Interviewer: The target is a bacterial BolA family transcriptional regulator, or one domain of it, with this sequence: MSVTDTLTQKLREAFTPESLDVIDESNLHEGHAGHSGRSETHFRVHIVSPAFAGKSRIERHRMVNDLLAAELKGGVHALAIKAKAPGEA

The binder is a nanobody that starts as: EVQLVESGGGLVQPGGSLTLSCAASGFTFSTSHMAWYRQAPGKKRELVAFIAYTGMISYMDSVKGRFTISRDNAKNSVYLQMNSLRAEDTAVYYCAAWDIRRYGWSWGQGTLVTVSS

Co-folded model of the target and the binder:
């Protein structure tokens, strides 16, 4: 199971999003190719979930980071999060 | 099959209270997230309250402090206590469920709440 699939499954189970995009952006780094050819190290997550209703941006980020703590301690180096409640622009 | 049956709607005066109930069957309730949505005439259905299977709760700002969602896994039921009701709370209220083994929401038929003098 890929890291992308793992993140997607965890986010769906915990937050039941109305929409969810999990995007591997590892290939967008301009740094030296010496990132050792690692894939699935940098992700962008766009998530719309009722779980985020009434929560601050900081709390939403904490909720996602706490859920994904094992992956962030493992191979996921960076995680960019856009977390919204239903009906938010 | 999945069934969600709302009850407890009715006519109430502004400032009054109602308790909505939703009885669920046909899926594993204890591993499902539950929510209340509402739809007023001519408006989009909007989230009111959410309760995760873990017990984590969220409310939309317009109802925070007035409404309380709760669940009883032993009775396969979710509740919405509505206090300090206002005319703008008038809507059909829908119970919704997300079983984590399914990739979609299931909806009840709705119960009408009318807040009017």
């Amino acid at each position: 199971m890929s890291v992308t699939d793992t993140l997607t499954q965890k986010l769906r189970e915990a937050f039941t999003p109305e929409s969810l995009d999990v995007i591997d952006e590892s290939n967008l780094h301009e740094g030296h190719a010496g990132h050792s050819g690692r894939s699935e190290t940098h992700f962008r997550v766009h998530i719309v979930s009722p779980a985020f209703a009434g929560k601050s941006r900081i709390e939403r980020h904490r909720m996602v980071n706490d859920l994904l703590a094992a992956e962030l301690k493992g191979g996921v180096h960076a995680l960019a999060i856009k977390a919204k409640a239903p009906g938010e622009a | 099959e999945v069934q969600l049956v709302e009850s407890g709607g009715g006519l109430v005066q502004p400032g009054g209270s109602l308790t909505l109930s939703c009885a669920a069957s046909g899926f594993t309730f204890s591993t499902s997230h539950m929510a209340w949505y509402r739809q007023a005439p001519g408006k989009k259905r909007e989230l009111v309250a959410f309760i995760a299977y873990t017990g984590m709760i969220s409310y939309m700002d317009s109802v925070k402090g007035r409404f309380t969602i709760s669940r009883d896994n032993a009775k396969n039921s979710v509740y919405l206590q509505m206090n300090s009701l206002r005319a703008e709370d008038t809507a059909v209220y829908y119970c919704a469920a997300w079983d984590i083994r399914r990739y979609g929401w299931s909806w009840g038929q709705g119960t009408l709440v009318t807040v009017s003098s």

Where does it sit?

Designer: On a patch of helix and loop around target residues Glu13 to Thr16 and Pro50 to Lys55. Numbering runs sequentially along each chain, with no antibody scheme. Every structure and every effect on binding here is a computational judgement, not a measurement.

Interviewer: The binder's Met56, in CDR2, rests against target Ala51 and Met63. Is this binder improved by p.Met56Trp?

Designer: It appears not; predicted binding worsens sharply, and no reliable pose emerges. A rigid double ring may not fit where flexible methionine does.

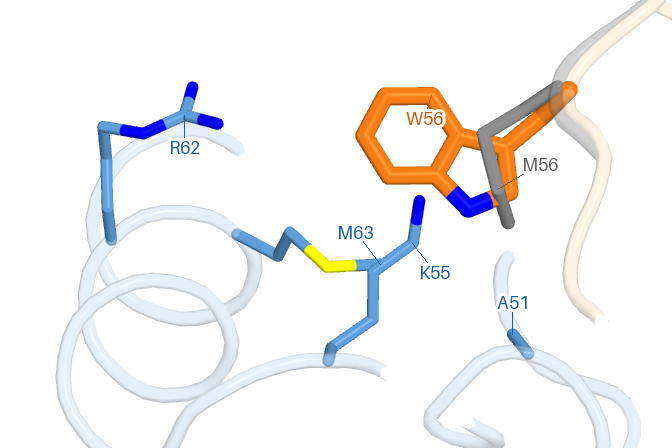
The swap p.Met56Trp near target Ala51, Lys55 and Met63, with the old side chain gray, the new one orange and target residues blue. Throughout, dashed lines are the polar contacts of just the one model drawn; a bond that most other predictions lack is treated as absent in the text.

Interviewer: In CDR1, His33 hydrogen-bonds to the target's Glu13 backbone and touches its Thr16. What happens if we go with p.His33Met?

Designer: Predicted binding gets much weaker, and the binder's placement becomes uncertain. Methionine probably cannot replace histidine's hydrogen bond.

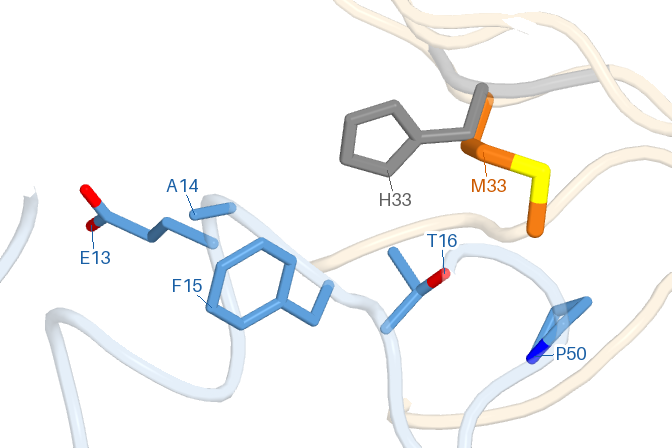
The swap p.His33Met, laid onto the parent's pose, near target Glu13, Ala14 and Thr16.

Interviewer: Trp98 in CDR3 leans on target Thr16. Could you help me understand how p.Trp98Gly affects recognition?

Designer: Modelled recognition improves, so this becomes the parent sequence, on which further swaps are made. Gly98 only grazes Thr16, but binder His33 and Trp105 gain hydrogen bonds to that threonine, while binder Met56 loses touch with target Met63. Removing bulk may let the neighbours settle closer.

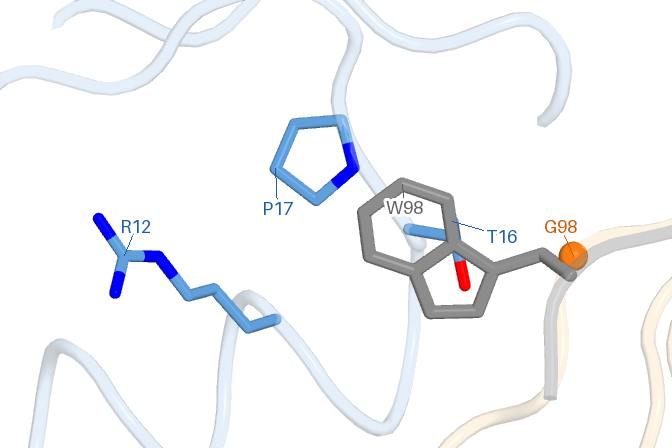
The swap p.Trp98Gly beside target Arg12, Thr16 and Pro17.

Interviewer: Tyr103, also in CDR3, lies against target Arg12. Does p.Tyr103Arg improve the binder?

Designer: It appears not; predicted binding hardly changes, and tyrosine stays. Arg103 still touches Arg12, bringing two positive charges together. The position may be exposed enough for water to soften their repulsion.

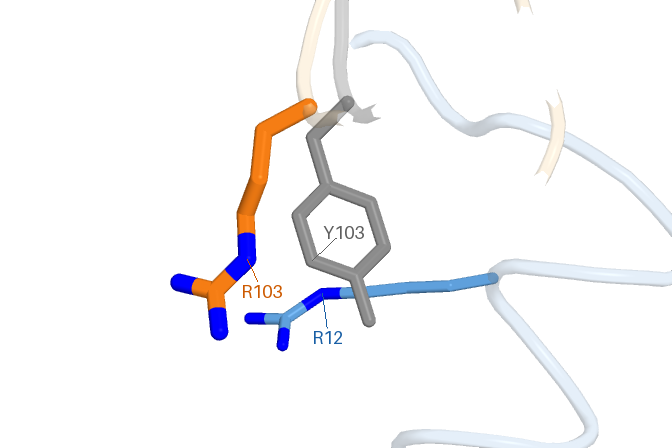
The swap p.Tyr103Arg beside target Arg12.

Interviewer: Binder Gly98 just brushes target Thr16. What happens to binding with p.Gly98Ala?

Designer: It is predicted to improve, and Ala98 joins the parent sequence. Its own contact remains faint. Binder Phe50 now reaches Thr16, but the recently gained hydrogen bonds to Thr16 go, as does one from binder His33 to the target's Ala14 backbone. The contacts don't explain the gain; perhaps alanine steadies the loop.

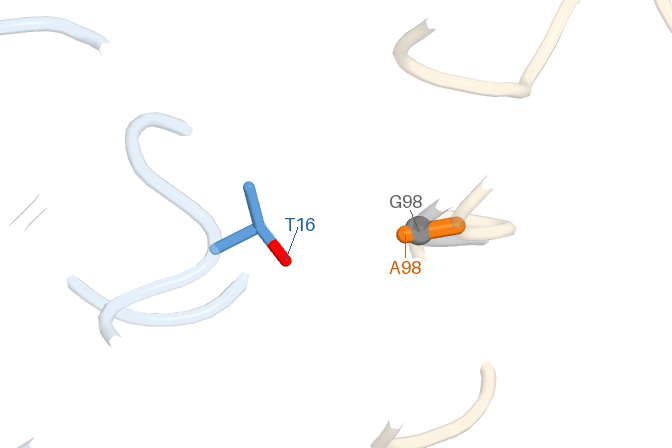
The swap p.Gly98Ala beside target Thr16.

Interviewer: Ser58 in CDR2 hydrogen-bonds to the target's Ala51 backbone and nestles against that residue and Ala53. How does p.Ser58Asn affect recognition?

Designer: Predicted recognition suffers badly, with no dependable pose. Asparagine is also polar, but may be too large so close to the target's backbone.

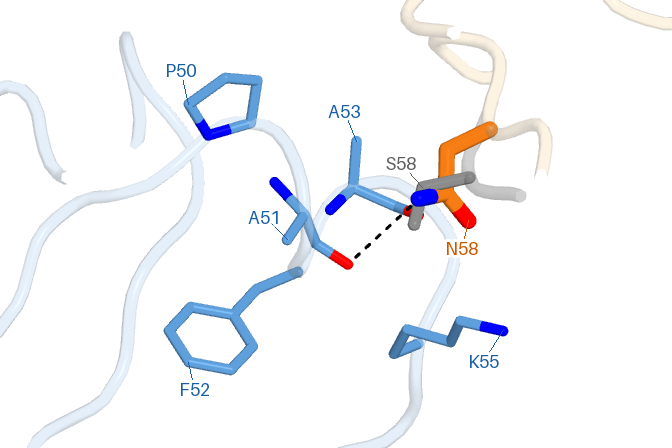
The swap p.Ser58Asn near target Pro50, Ala51 and Ala53.

Interviewer: Binder Ala98 scarcely reaches target Thr16. Is the next step, p.Ala98Tyr, an improvement?

Designer: It appears not; computed binding is far worse. Tyr98 does press against Thr16, but binder Phe50 loses that contact and binder Met60 leaves target Ala53. Binder Ser58 moves its hydrogen bond from the target's Ala51 backbone to that of Pro50. Like tryptophan here, a large ring probably disturbs how the binder sits.

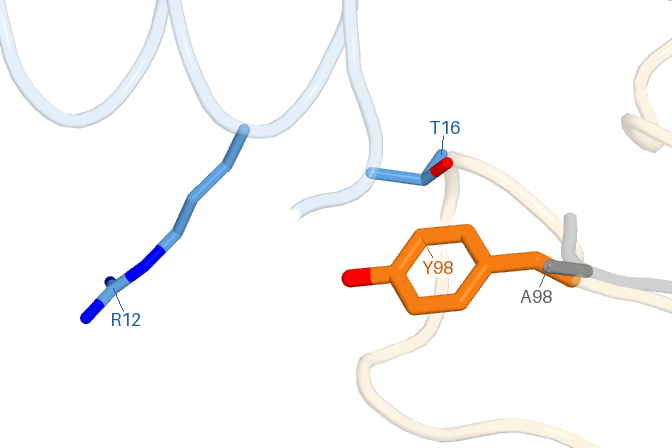
The swap p.Ala98Tyr near target Arg12 and Thr16.

Interviewer: In the Ala98 parent sequence, Tyr103 both touches and hydrogen-bonds to target Arg12. What happens with p.Tyr103Arg in this setting?

Designer: Nothing really; predicted binding is roughly unchanged, and the swap is not kept. Both interactions give way to a close pair of like charges, which suggests they contribute little.

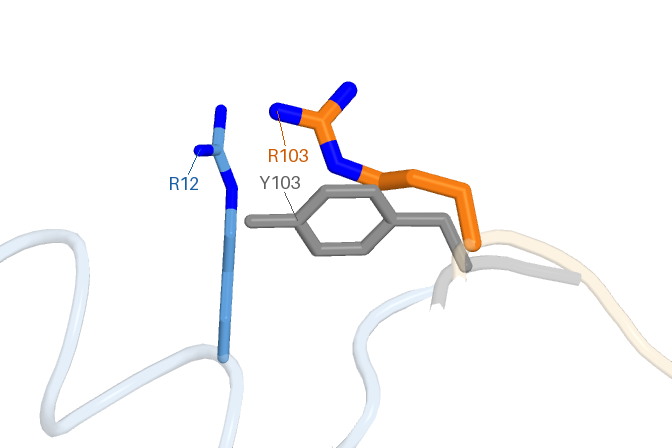
The swap p.Tyr103Arg in the Ala98 parent sequence, beside target Arg12.

Interviewer: Phe50 in CDR2 sits against target Thr16, Pro50 and Ala51. I wonder what p.Phe50Arg does to recognition.

Designer: It suffers greatly in the prediction, and the binder cannot be placed with confidence. Proline and alanine suit an aromatic ring, but probably offer nothing to compensate for burying a charge.

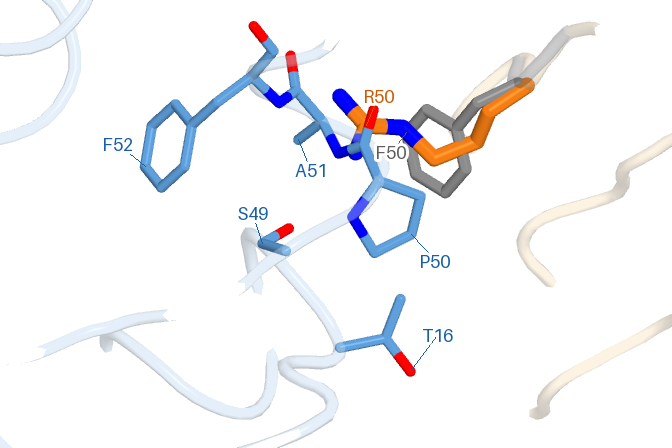
The swap p.Phe50Arg, laid onto the parent's pose, near target Thr16, Pro50 and Ala51.

Interviewer: Binder Met56 touches both target Ala51 and Met63 in the current parent sequence. Is the design improved by p.Met56Tyr?

Designer: Apparently not; predicted binding falls steeply, without a trustworthy pose. As with tryptophan, the stiff ring is the likely problem.

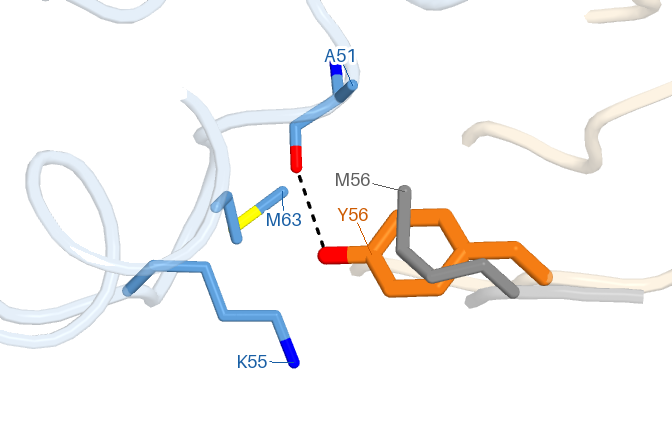
The swap p.Met56Tyr near target Ala51, Lys55 and Met63.

Interviewer: And what if that same methionine, against target Ala51 and Met63, undergoes p.Met56Phe?

Designer: Modelled binding gets much weaker. Phe56 keeps both contacts and adds target Lys55, yet binder Ile57 loses its backbone hydrogen bond to that lysine. Binder Phe50 and Ser58 also lose some packing, though hydrogen bonds appear elsewhere. With three aromatics faring poorly, shape and flexibility seem to matter more than hydrophobicity alone.

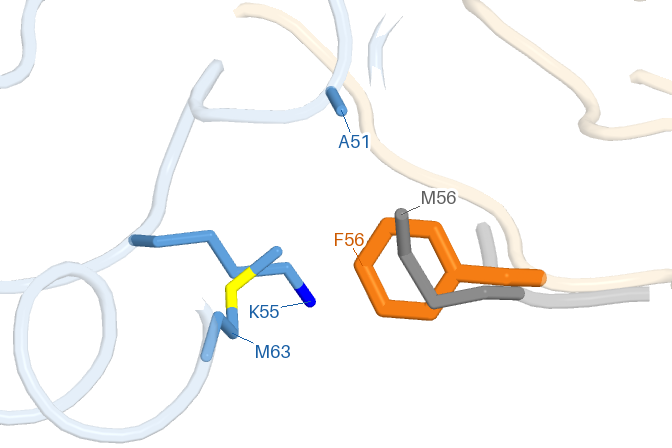
The swap p.Met56Phe near target Ala51, Lys55 and Met63.

Interviewer: Binder Tyr103 still lies against target Arg12 and hydrogen-bonds to it. What is the effect of p.Tyr103Gln on recognition?

Designer: Predicted recognition looks essentially the same, so tyrosine remains. Gln103 hardly meets Arg12, another sign that this contact is dispensable.

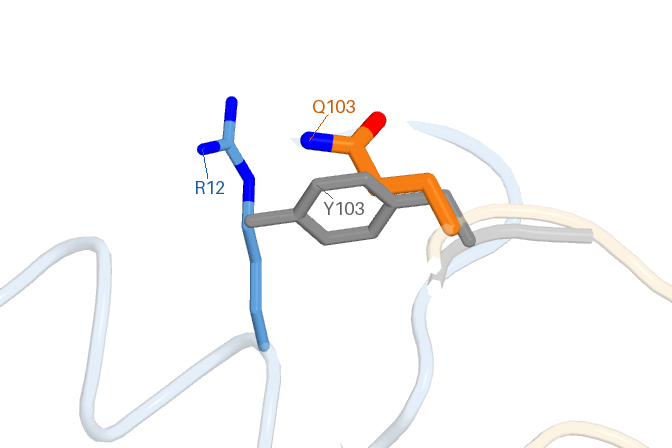
The swap p.Tyr103Gln beside target Arg12.

Interviewer: Back to binder Phe50, on target Thr16, Pro50 and Ala51. Does adding a hydroxyl with p.Phe50Tyr improve things?

Designer: It appears not; computed binding worsens greatly. The ring keeps Pro50 and Ala51 but leaves Thr16, which gains hydrogen bonds from binder His33 and Trp105. Binder Tyr59 loses its backbone bond to target Gly54, and binder Ser58 its packing against Ala51. Making room for the hydroxyl may push CDR2 out of line.

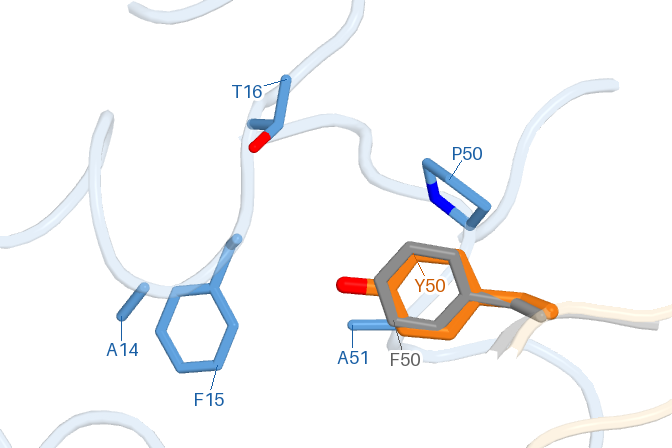
The swap p.Phe50Tyr near target Thr16, Pro50 and Ala51.

Interviewer: Binder Ser58 is tucked against target Ala51 and Ala53, bonded to the former's backbone. What happens if we go with p.Ser58Glu?

Designer: Binding is expected to be far weaker, and no convincing pose is found. Like asparagine, glutamate is probably too big, and its negative charge would be a poor partner for backbone carbonyls.

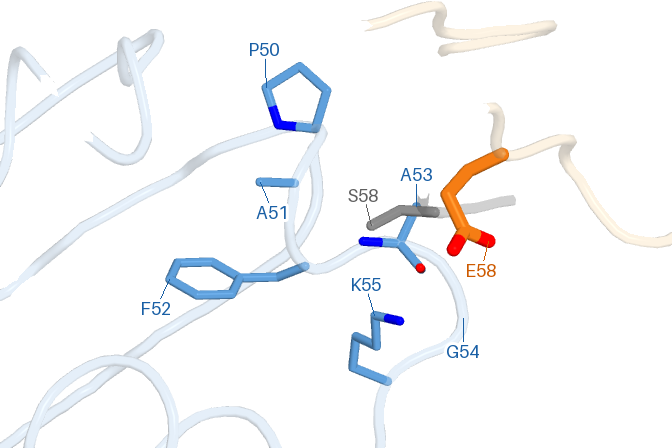
The swap p.Ser58Glu near target Pro50, Ala51, Ala53 and Gly54.

Interviewer: Trp105 in CDR3 rests on target Thr16. Can you explain the effect of p.Trp105Leu on recognition?

Designer: Modelled recognition suffers severely, leaving the binder's position unresolved. Leucine is hydrophobic too, but may lack the reach and broad face of tryptophan.

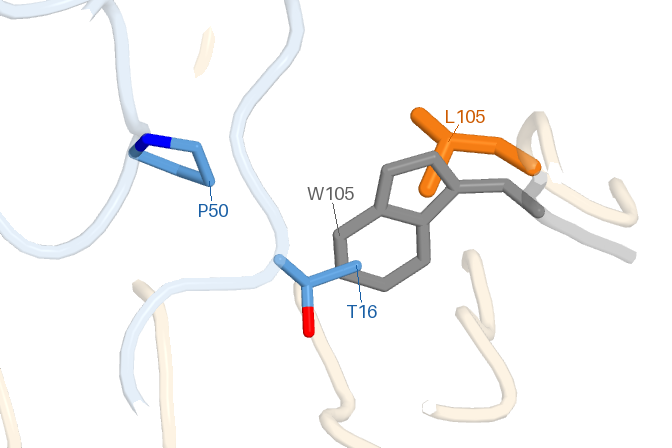
The swap p.Trp105Leu near target Thr16 and Pro50.

Interviewer: Binder His33 bonds to the target's Glu13 backbone and touches its Thr16. Is this binder improved by p.His33Asn?

Designer: It appears so; predicted binding improves, and Asn33 enters the parent sequence alongside Ala98. It hydrogen-bonds to the target's Glu13 and Ala14 backbones and to Thr16. Binder Ser58 gains a bond to the target's Pro50 backbone, while binder Phe50 leaves Thr16. A compact amide, both donor and acceptor, seems well matched to this polar spot.

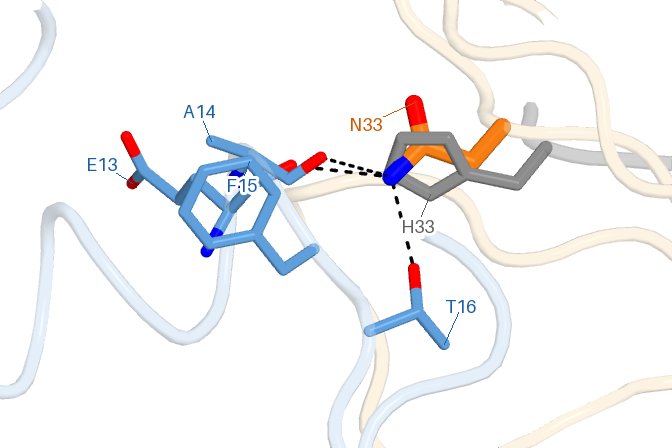
The swap p.His33Asn near target Glu13, Ala14 and Thr16.

Interviewer: With binder Asn33 bonded to target Glu13, Ala14 and Thr16, what happens in the step p.Asn33Met?

Designer: Predicted binding gets much weaker. Met33 touches Thr16 but makes none of those bonds, and binder Ser58 loses its bond to target Pro50. Binder Tyr37 gains a hydrogen bond to target Glu18, and binder Trp105 reaches Pro50, apparently without compensating. Both methionine swaps suggest that position 33 needs a polar group.

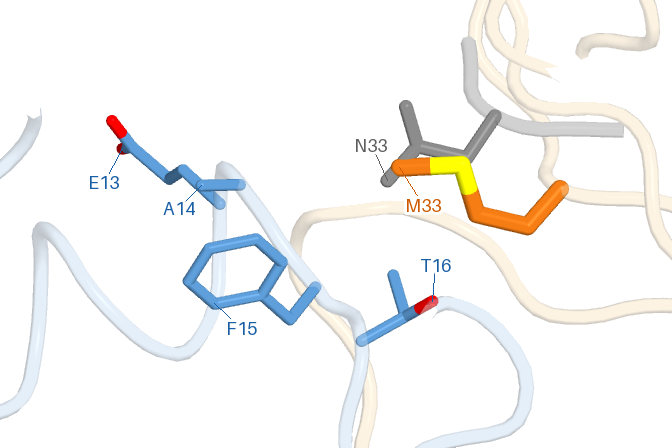
The swap p.Asn33Met near target Glu13, Ala14 and Thr16.

Interviewer: Binder Trp105 still lies on target Thr16. How does recognition respond to p.Trp105Thr?

Designer: It is predicted to suffer heavily. Thr105 makes no consistent contact with the target. Together with leucine, this suggests that smaller side chains cannot span the gap.

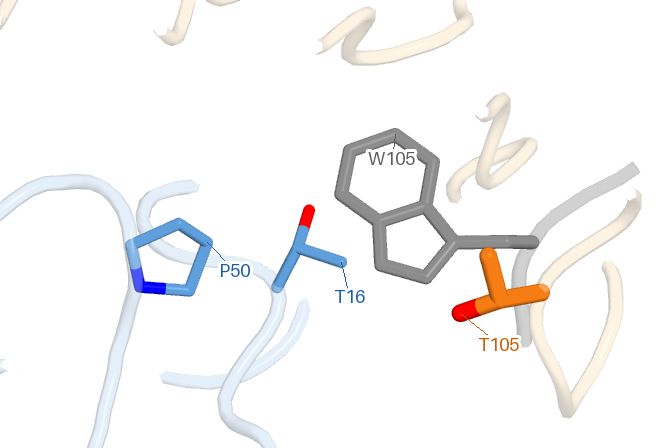
The swap p.Trp105Thr near target Thr16 and Pro50.

Interviewer: Which design ranks highest overall?

Designer: The one carrying p.His33Asn and p.Trp98Ala relative to the start. Its predicted binding is far better than the starting design's, and its interface is modelled with confidence. Its sequence is: EVQLVESGGGLVQPGGSLTLSCAASGFTFSTSNMAWYRQAPGKKRELVAFIAYTGMISYMDSVKGRFTISRDNAKNSVYLQMNSLRAEDTAVYYCAAADIRRYGWSWGQGTLVTVSS

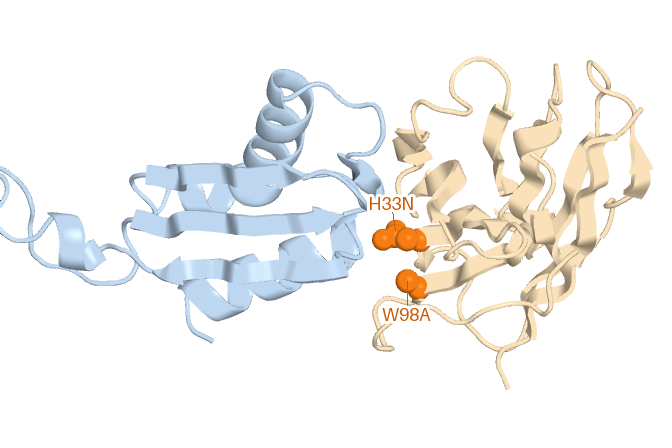
The whole final complex, with the target pale blue, the binder pale orange and the side chains that differ from the start as orange spheres.

Interviewer: So what does this target want from a binder?

Designer: Around target Glu13 to Thr16, the predictions favor a compact hydrogen-bonding asparagine at binder position 33, a small residue at 98, with alanine ahead of glycine, and a broad tryptophan at 105.

Along target Pro50 to Lys55, they favor keeping CDR2 as it is: a plain phenylalanine ring at 50, flexible methionine at 56 and little serine at 58. These probably help align the hydrogen bonds from the binder's Ile57 and Tyr59 backbones to target Lys55 and Gly54. Binder position 103 seems tolerant, accepting arginine or glutamine.

In the binder, the predictions argue against methionine at 33, arginine or tyrosine at 50, aromatic rings at 56 or 98, larger side chains at 58 and smaller ones at 105. They also favor judging each swap across the whole interface, since a bigger residue can gain a contact of its own while its neighbours lose theirs.